Mutating a minibinder against an IS200-like transposase domain

The target is a bacterial protein containing a transposase IS200-like domain.

Target sequence: MTNYRRNFIAGGSFFFTVNLADRQSRLLTDHIALLREAFRYTRSRHPFQIEAIAVMPEHLHTIWTLPPDDLDYATRWRLIKTTFSRGLPKGERISQSRSNKGERGIWQRQYWEHTLRDEQDFERHAEYIHFNPVKHGHVKSVAEWPYSSFHRFVELGNYAADWGGGVESELCFGER

Starting binder, 79 residues: LSRRFLRRFRRLYRRLRRRSRGYFRLFIAFFRFLSYQARRSRRRSGRSSSFLDEFNDDGYPPITDEEFEEILEEMMRAA

Predicted starting complex, target first:
């Protein structure tokens, strides 16, 4: 199987919510290049595809698809978190540790996971991901948030460019 | 997308519908194919990468419509 064929053979797809310990932080967006490097490093060792993502200053939501017969998203998150934290300037690591009640963690240990069941489930979670910056008051329109896969989804025809959000859902998305 | 491609897609859908992840796997493959084509188009035109591409950049080799159709048929046979 050539490399291009491997990119299209999919295992399970998962929705995640992952939070920094300090909910007043701006570390993820302030250090977006470091976050991208942490993802790249992790993906080179433990392959997965990012289907959708939005990055807020102190948390992110994403949909991943792993290779067949691979359920180890826990190792992937551990490597991303470790790589990101290790790359932060020393002063920022210390400041965040103090903010987190004297703990040394940059990140909350727990994360939210939901295994996607079908196309509708994927679409509902993707809509939540892309609306999230508006939900949290960072921007007034979805298109204004630069740290988002929304613009790719517009290019593919999933949304109009002025899409304003999905219908309210009873689904839980792990926001705590 | 051609009529031939859509007929193959519908046939694959019917065959995979009875399995737990058959339809969803086809959806994901189709979504990735379109995303890959959009990414290549941006690179050929000199446009900047999308935010998603910056996180997913694996240096994908070129793929044709025919190669993707072969992948879909392999998925159908494996299902």
């Amino acid at each position: 199987m050539t490399n291009y064929r491997r990119n299209f053979i999919a295992g399970g797809s998962f929705f995640f919510t992952v939070n920094l310990a300090d909910r007043q932080s701006r570390l993820l967006t302030d250090h977006i290049a470091l976050l991208r490097e942490a993802f790249r490093y992790t993906r080179s060792r433990h392959p997965f595809q990012i289907e959708a993502i939005a990055v807020m200053p102190e948390h992110l939501h994403t949909i991943w698809t792993l290779p067949p017969d691979d359920l180890d998203y826990a190792t992937r998150w551990r490597l991303i978190k470790t790589t990101f934290s290790r790359g932060l300037p020393k002063g920022e690591r210390i400041s965040q540790s103090r903010s987190n009640k004297g703990e040394r963690g940059i990140w909350q240990r727990q994360y939210w996971e939901h295994t996607l069941r079908d196309e509708q489930d994927f679409e509902r979670h993707a809509e939540y991901i892309h609306f999230n910056p508006v939900k949290h008051g960072h921007v007034k329109s979805v298109a204004e948030w630069p740290y988002s896969s929304f613009h790719r989804f517009v290019e593919l025809g999933n949304y109009a460019a002025d899409w304003g959000g999905g219908v309210e859902s009873e689904l839980c998305f792990g926001e705590r | 997308l051609s009529r031939r491609f859509l007929r193959r897609f519908r046939r694959l859908y019917r065959r995979l519908r009875r399995r737990s992840r058959g339809y969803f796997r086809l959806f994901i493959a189709f979504f990735r194919f379109l995303s890959y084509q959009a990414r290549r188009s941006r690179r050929r035109s000199g446009r900047s990468s999308s935010f998603l591409d910056e996180f997913n950049d694996d240096g994908y080799p070129p793929i044709t419509d025919e190669e993707f159709e072969e992948i879909l048929e392999e998925m159908m046979r494996a299902a």

The site spans helices, strands and loops of the target. Binder helix 2 runs past target E119, F122, E51 and R152, helix 3 lies against the region from target I32 to V55, and helix 4 and its preceding loop meet the target's N-terminus. All structures and effects here are computational: a model's assessment of the interface decides each outcome, and nothing is measured. Mutations always refer to the binder, and each candidate is built on and compared with the current lead, initially the starting binder.

1. Y13R+S35N improves predicted binding. In helix 1, Y13 has no stable contact, whereas arginine forms salt bridges with target E119 and E123. In helix 2, S35 hydrogen-bonds to target R152 through its backbone, and the longer asparagine both hydrogen-bonds to and packs against that residue. Either change could supply the gain, and both are carried forward in the current lead.

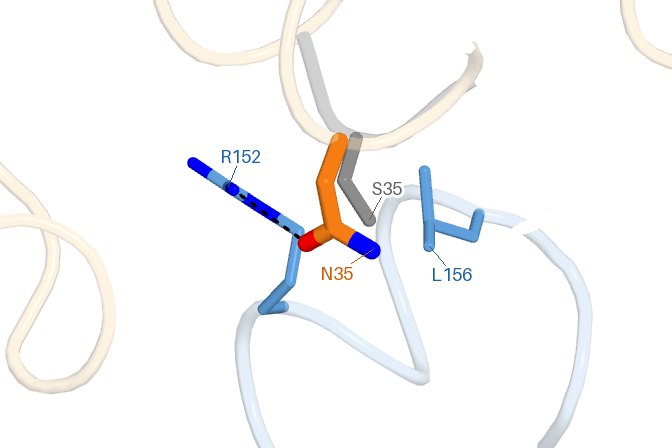
S35N beside target R152 and L156, with the old side chain gray, the new one orange and target residues blue. These views use one predicted model apiece and draw its polar contacts as dashes; the description keeps to bonds found in a majority of the models.

2. F27V+R32Q leaves predicted binding essentially unchanged. In helix 2, the smaller V27 keeps contact with target E119 but no longer reaches F122. Q32 loses target F8, still touches Q49, and replaces the salt bridge to E51 with a hydrogen bond. A neutral donor appears able to stand in for arginine here, but the candidate is not adopted.

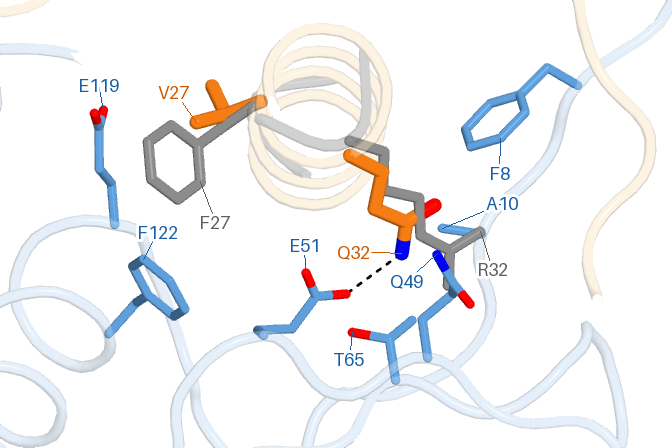
R32Q and F27V with target F8, Q49, E51, E119 and F122.

3. F31Y+F51N is predicted to destabilize the complex greatly, and no reliable binding mode emerges. In the current lead, binder F31 sits among target E51, F122, F153 and L156, while binder F51 in helix 3 contacts target I32, I53, V55, Y147 and S148. Both mutations put polar groups into largely hydrophobic surroundings, a plausible cost at either site.

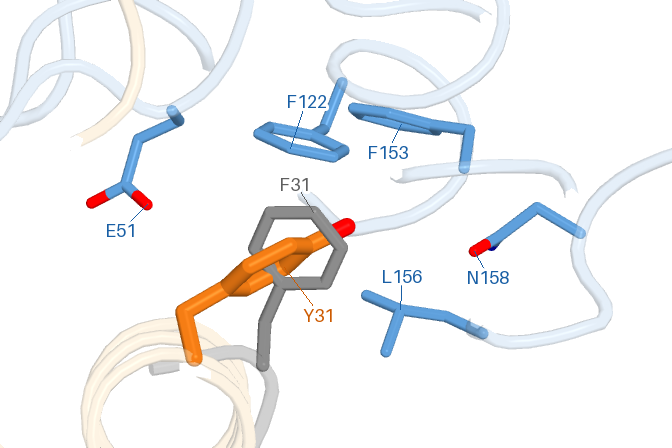
F31Y, overlaid on the current lead's pose, with target E51, F122, F153 and L156.

4. R32L+Y60E gives a large predicted loss, with the binder's placement uncertain. Leucine cannot offer target E51 the salt bridge of arginine or the hydrogen bond of glutamine. Y60E also replaces a loop ring lying against target N7 with a charge, so the blame cannot be assigned to one mutation.

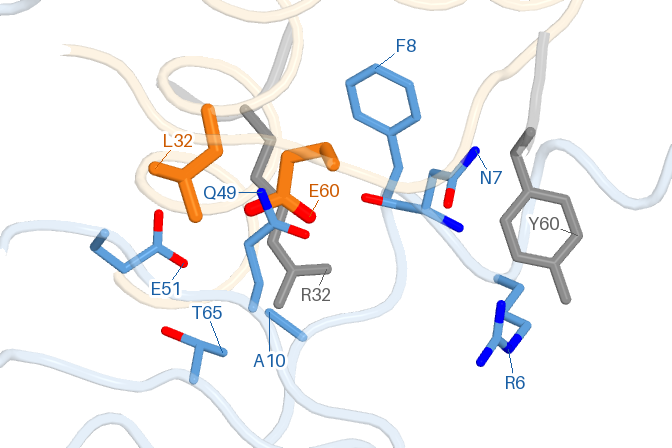
R32L and Y60E, overlaid on the current lead's pose, with target N7, F8, Q49 and E51.

5. With R32V+N35E, predicted binding is sharply reduced and the model settles on no dependable complex. Valine is short, branched and unable to hydrogen-bond to target E51. Glutamate might in principle pair with target R152, as N35 does by hydrogen bonding, but any such benefit fails to rescue the candidate.

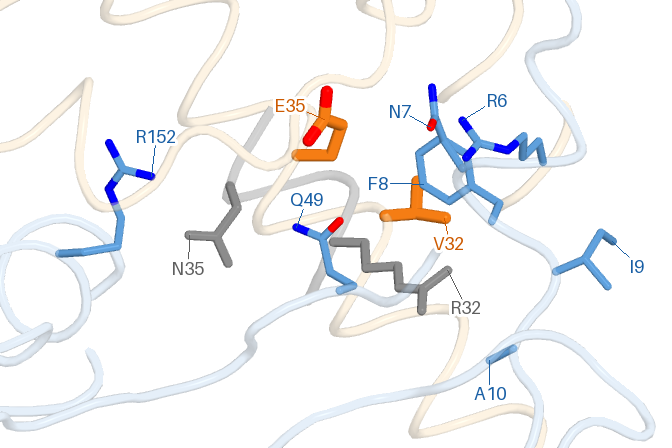
R32V and N35E, overlaid on the current lead's pose, with target F8, Q49 and R152.

6. D53V+D57R strongly reduces predicted binding. V53 in helix 3 forfeits the salt bridge to target R152. In the following loop, D57's backbone hydrogen bond to target R43 gives way to an arginine that only grazes R40 and R43. Binder N35 and A38 also stop packing against R152, although S50, L52 and N56 gain contacts. Removing two acids beside an arginine-rich surface is the likely cost.

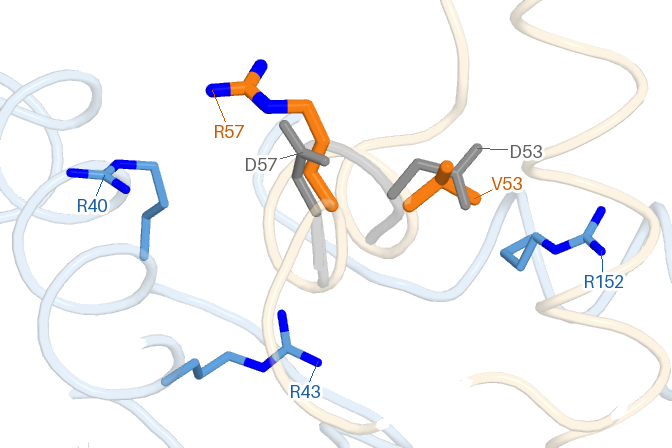
D57R and D53V with target R40, R43 and R152.

7. For I28V+F55S the predicted loss is large, and no pose is trustworthy. V28 shortens a helix 2 side chain that touches target A10, T65 and F122. The more drastic change is in helix 3, where serine probably cannot fill the space F55 occupies among target L35, R36, F39, I50 and I53.

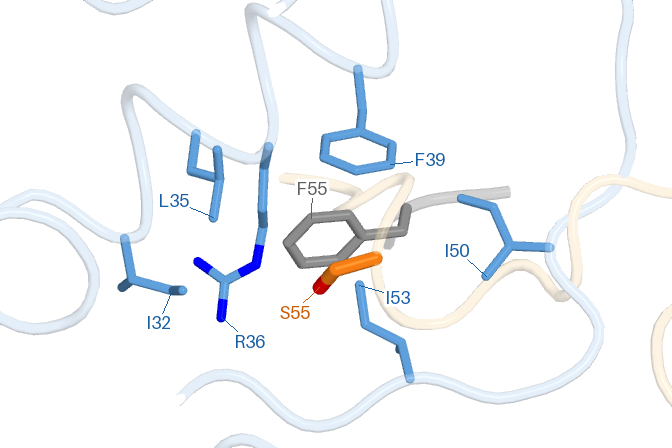
F55S, overlaid on the current lead's pose, with target L35, R36, F39, I50 and I53.

8. R17Q+N35F is predicted to destabilize the complex severely, and the binder adopts a different pose. Q17, in a loop, loses the salt bridge to target E123. F35 leaves target R152 and lies against N7, Q49 and T65 instead. The ring may be too bulky for the original position, though the lost charge could also contribute.

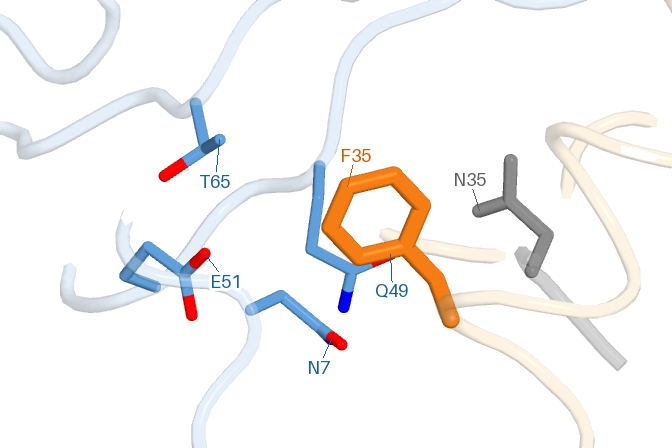
N35F, with the two binders superposed, beside target N7, Q49, E51 and T65.

9. Predicted binding is reduced by R42E+L52T. In helix 2, R42 pairs with target E155 while sitting near the like-charged R152; glutamate reverses this, trading one repulsion for another. In helix 3, L52 packs against target I50, S149 and R152, whereas threonine makes only glancing contacts. Since the charge swap looks roughly even, poorer packing is the likelier cause.

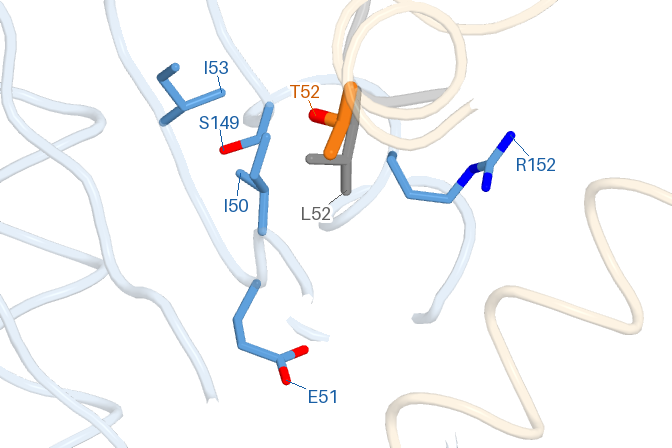
L52T with target I50, I53, S149 and R152.

10. N35F+I63K produces a large predicted loss and no well-defined pose. Phenylalanine again removes the polar side chain facing target R152. Lysine puts a charge on a loop position where isoleucine rests against the rings of target Y4 and F8. Both candidates carrying N35F fare badly, which casts suspicion on it without isolating it.

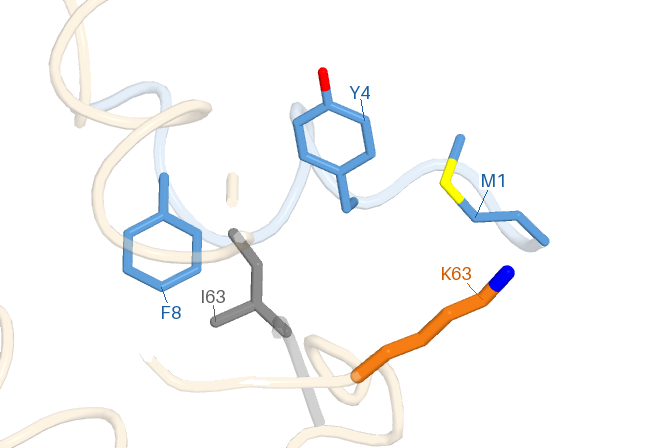
I63K, overlaid on the current lead's pose, with target M1, Y4 and F8.

11. F33I+A38D greatly reduces predicted binding. In helix 2, neither F33 nor I33 holds a stable target contact. D38 keeps alanine's packing against target R152 and adds a salt bridge, but also approaches the like-charged E155. These contacts do not explain so large a loss; repulsion or altered packing within the binder may contribute.

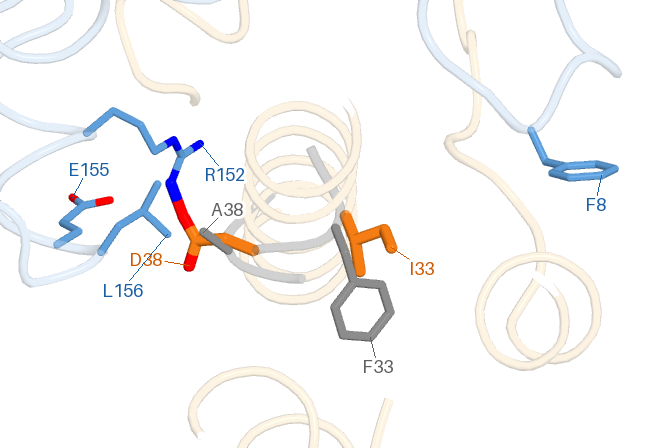
A38D and F33I with target F8, R152, E155 and L156.

12. F55Q+P61I is predicted to destabilize the complex heavily, leaving its arrangement unresolved. P61 only brushes target N7, though proline may help shape its loop. Glutamine is longer than the serine tried at position 55, but it too places a polar group against target L35, F39, I50 and I53. The two results suggest that this pocket needs a large hydrophobic side chain.

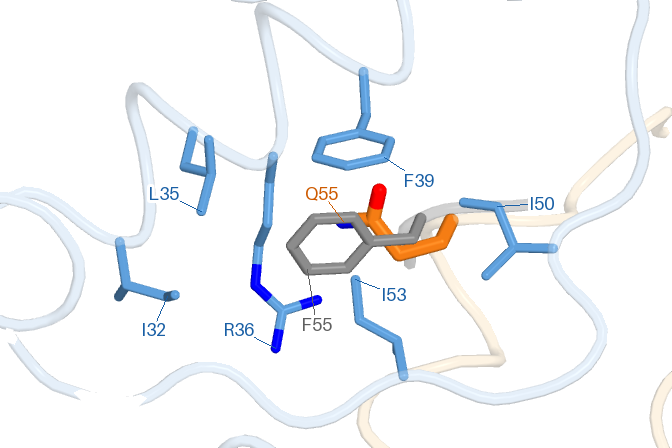
F55Q with target L35, R36, F39, I50 and I53.

13. F24K+P61D brings a large predicted loss and a changed pose. F24 in helix 2 spreads across target S13, L116 through E119, and F122. Lysine holds no stable contact, despite the acids in that patch, and D61 holds none either. Losing the ring's broad packing is the probable cause, although the loop mutation is not tested separately.

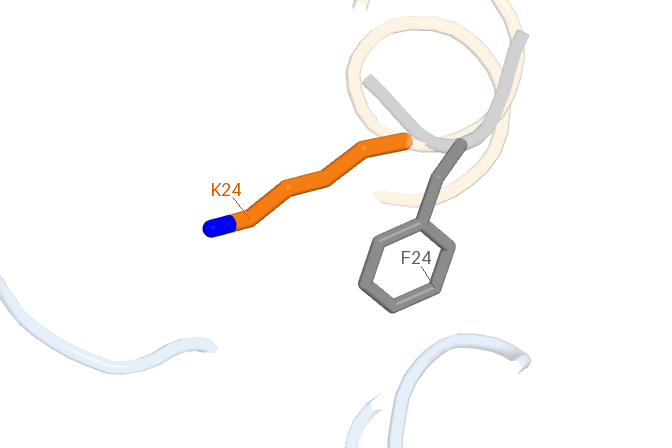
F24K with the two binders superposed and no target residue close enough to be drawn.

14. With F27K+R32Y, predicted binding is greatly reduced and the binder cannot be placed reliably. K27 removes a ring lying on target E119 and F122, a position where valine appears tolerated. Tyrosine can donate a hydrogen bond, but its rigid ring may not reach target E51 as the flexible arginine and glutamine do.

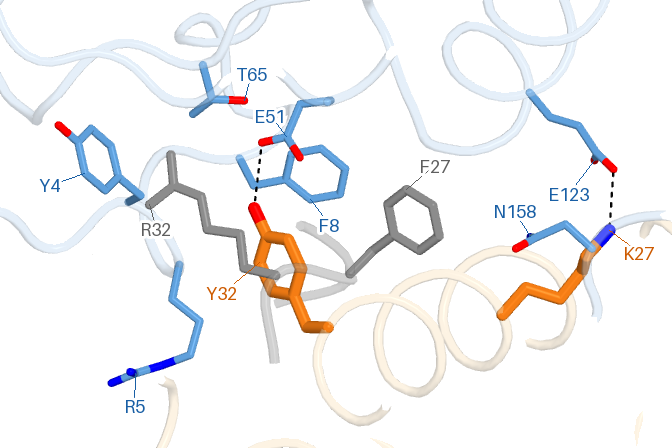
R32Y and F27K with target F8, E51, T65 and E123.

15. R25V+F51N gives a large predicted loss, without a credible docked structure. R25 in helix 2 hydrogen-bonds to the backbone of target A10, which valine's side chain cannot do. F51N again takes the ring from the pocket around target I32, I53 and Y147. Its poor showing with different partner mutations points to that pocket's importance.

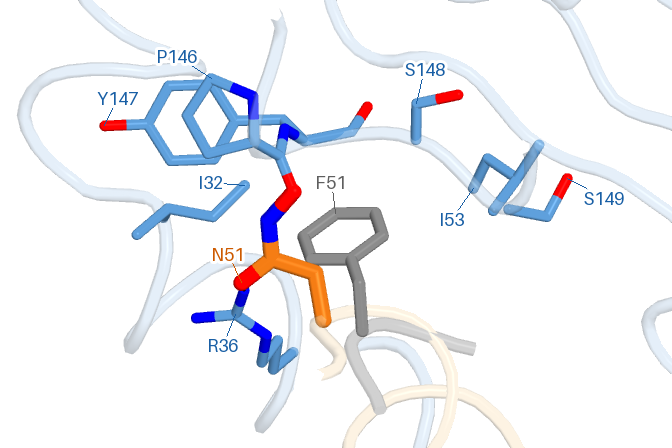
F51N with target I32, I53, Y147 and S148.

16. R39A+E70S is predicted to stabilize the complex. Position 39 in helix 2 only skims target R152 before and after, and S70 in helix 4 loses a marginal contact with target Y4. Elsewhere, binder R32 gains a hydrogen bond to the backbone of target F8, F55 reaches target I32, and Y60 replaces E67 against target Y4. Removing a positive charge near R152 may help, but the direct contacts explain little. Both mutations join the current lead.

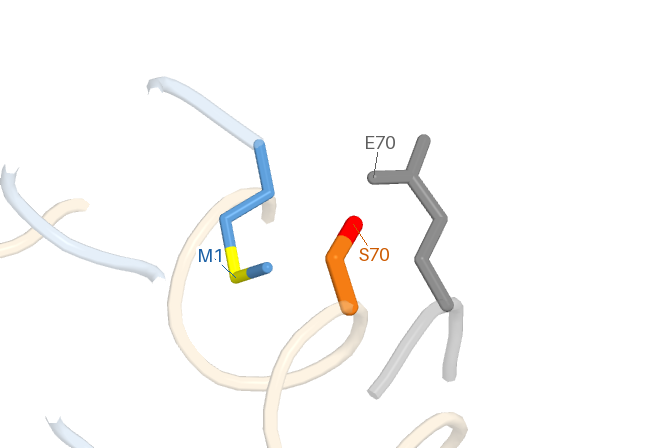
E70S, with the two binders superposed, beside target M1.

17. S70R+M75L reduces predicted binding. Position 70 has no stable contact as either residue. Farther along helix 4, M75 packs against target I9 and A10, and the shorter, branched leucine loses both, a plausible cause. Binder R32's hydrogen bond to target F8 and Y60's contact with target Y4 also disappear, while I28 and P61 gain contacts.

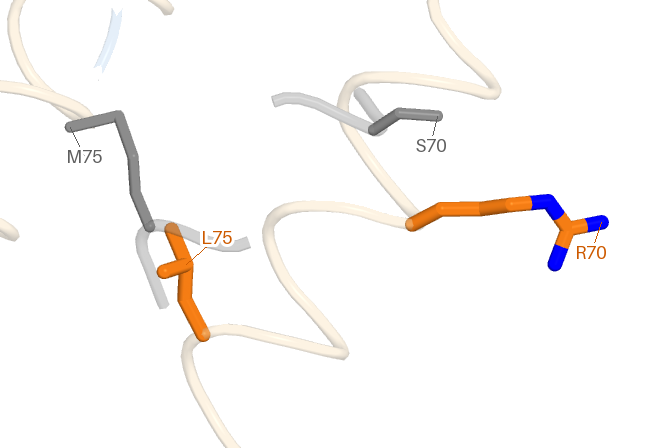
M75L and S70R with the two binders superposed and no target residue close enough to be drawn.

18. R32Q+P61A results in a predicted loss. Q32 again exchanges the salt bridge to target E51 for a hydrogen bond, and its backbone partner moves from target F8 to I9. A61, like proline, makes only faint contacts. Binder M75 loses target I9 and A10, despite gains at I28, N35 and D58. Because R32Q appears tolerated in candidate 2, a looser loop may be responsible, though the background also differs.

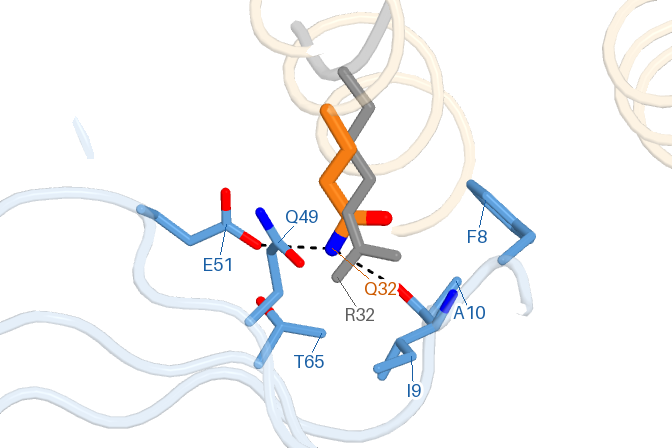
R32Q with target F8, I9, Q49 and E51.

The best design is candidate 16, which carries Y13R+S35N+R39A+E70S. Its predicted binding is greatly improved over the start, and its interface is modelled with confidence, although the R13 salt bridges do not persist in that model.

Final sequence: LSRRFLRRFRRLRRRLRRRSRGYFRLFIAFFRFLNYQAARSRRRSGRSSSFLDEFNDDGYPPITDEEFESILEEMMRAA

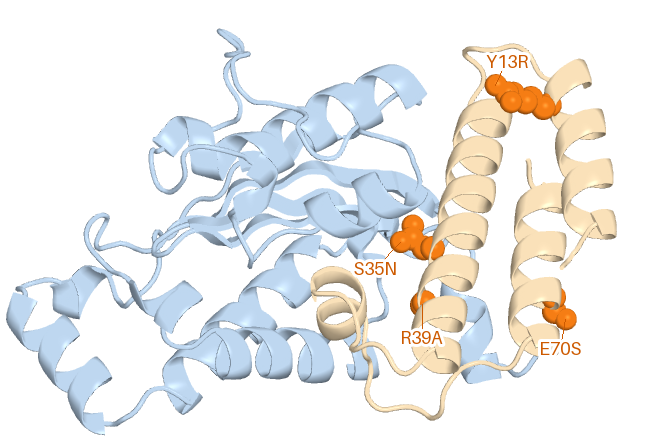
The final complex, with the target pale blue, the binder pale orange and side chains that differ from the start as orange spheres.

Because mutations come in pairs, the preferences of single positions are inferences. The predictions favor large hydrophobic side chains at the core: binder F51 and F55 on the patch around target I32, F39 and I53, with L52 alongside, and F24 and F31 around target F122. Binder F27 appears more forgiving of a smaller hydrophobic residue, and M75 seems useful against target I9 and A10.

Around this core, the predictions favor a flexible hydrogen-bond donor at binder position 32, preferably arginine, facing target E51. Near target R152 they favor N35, the acidic D53, and alanine at 38 and 39. They disfavor polar replacements for the core rings, hydrophobic or aromatic residues at 32, a ring at 35, and exchanging the acids at 53 and 57 for neutral or basic residues. A new salt bridge is no guarantee of a predicted gain on this target, where R152 and E155 place opposite charges side by side.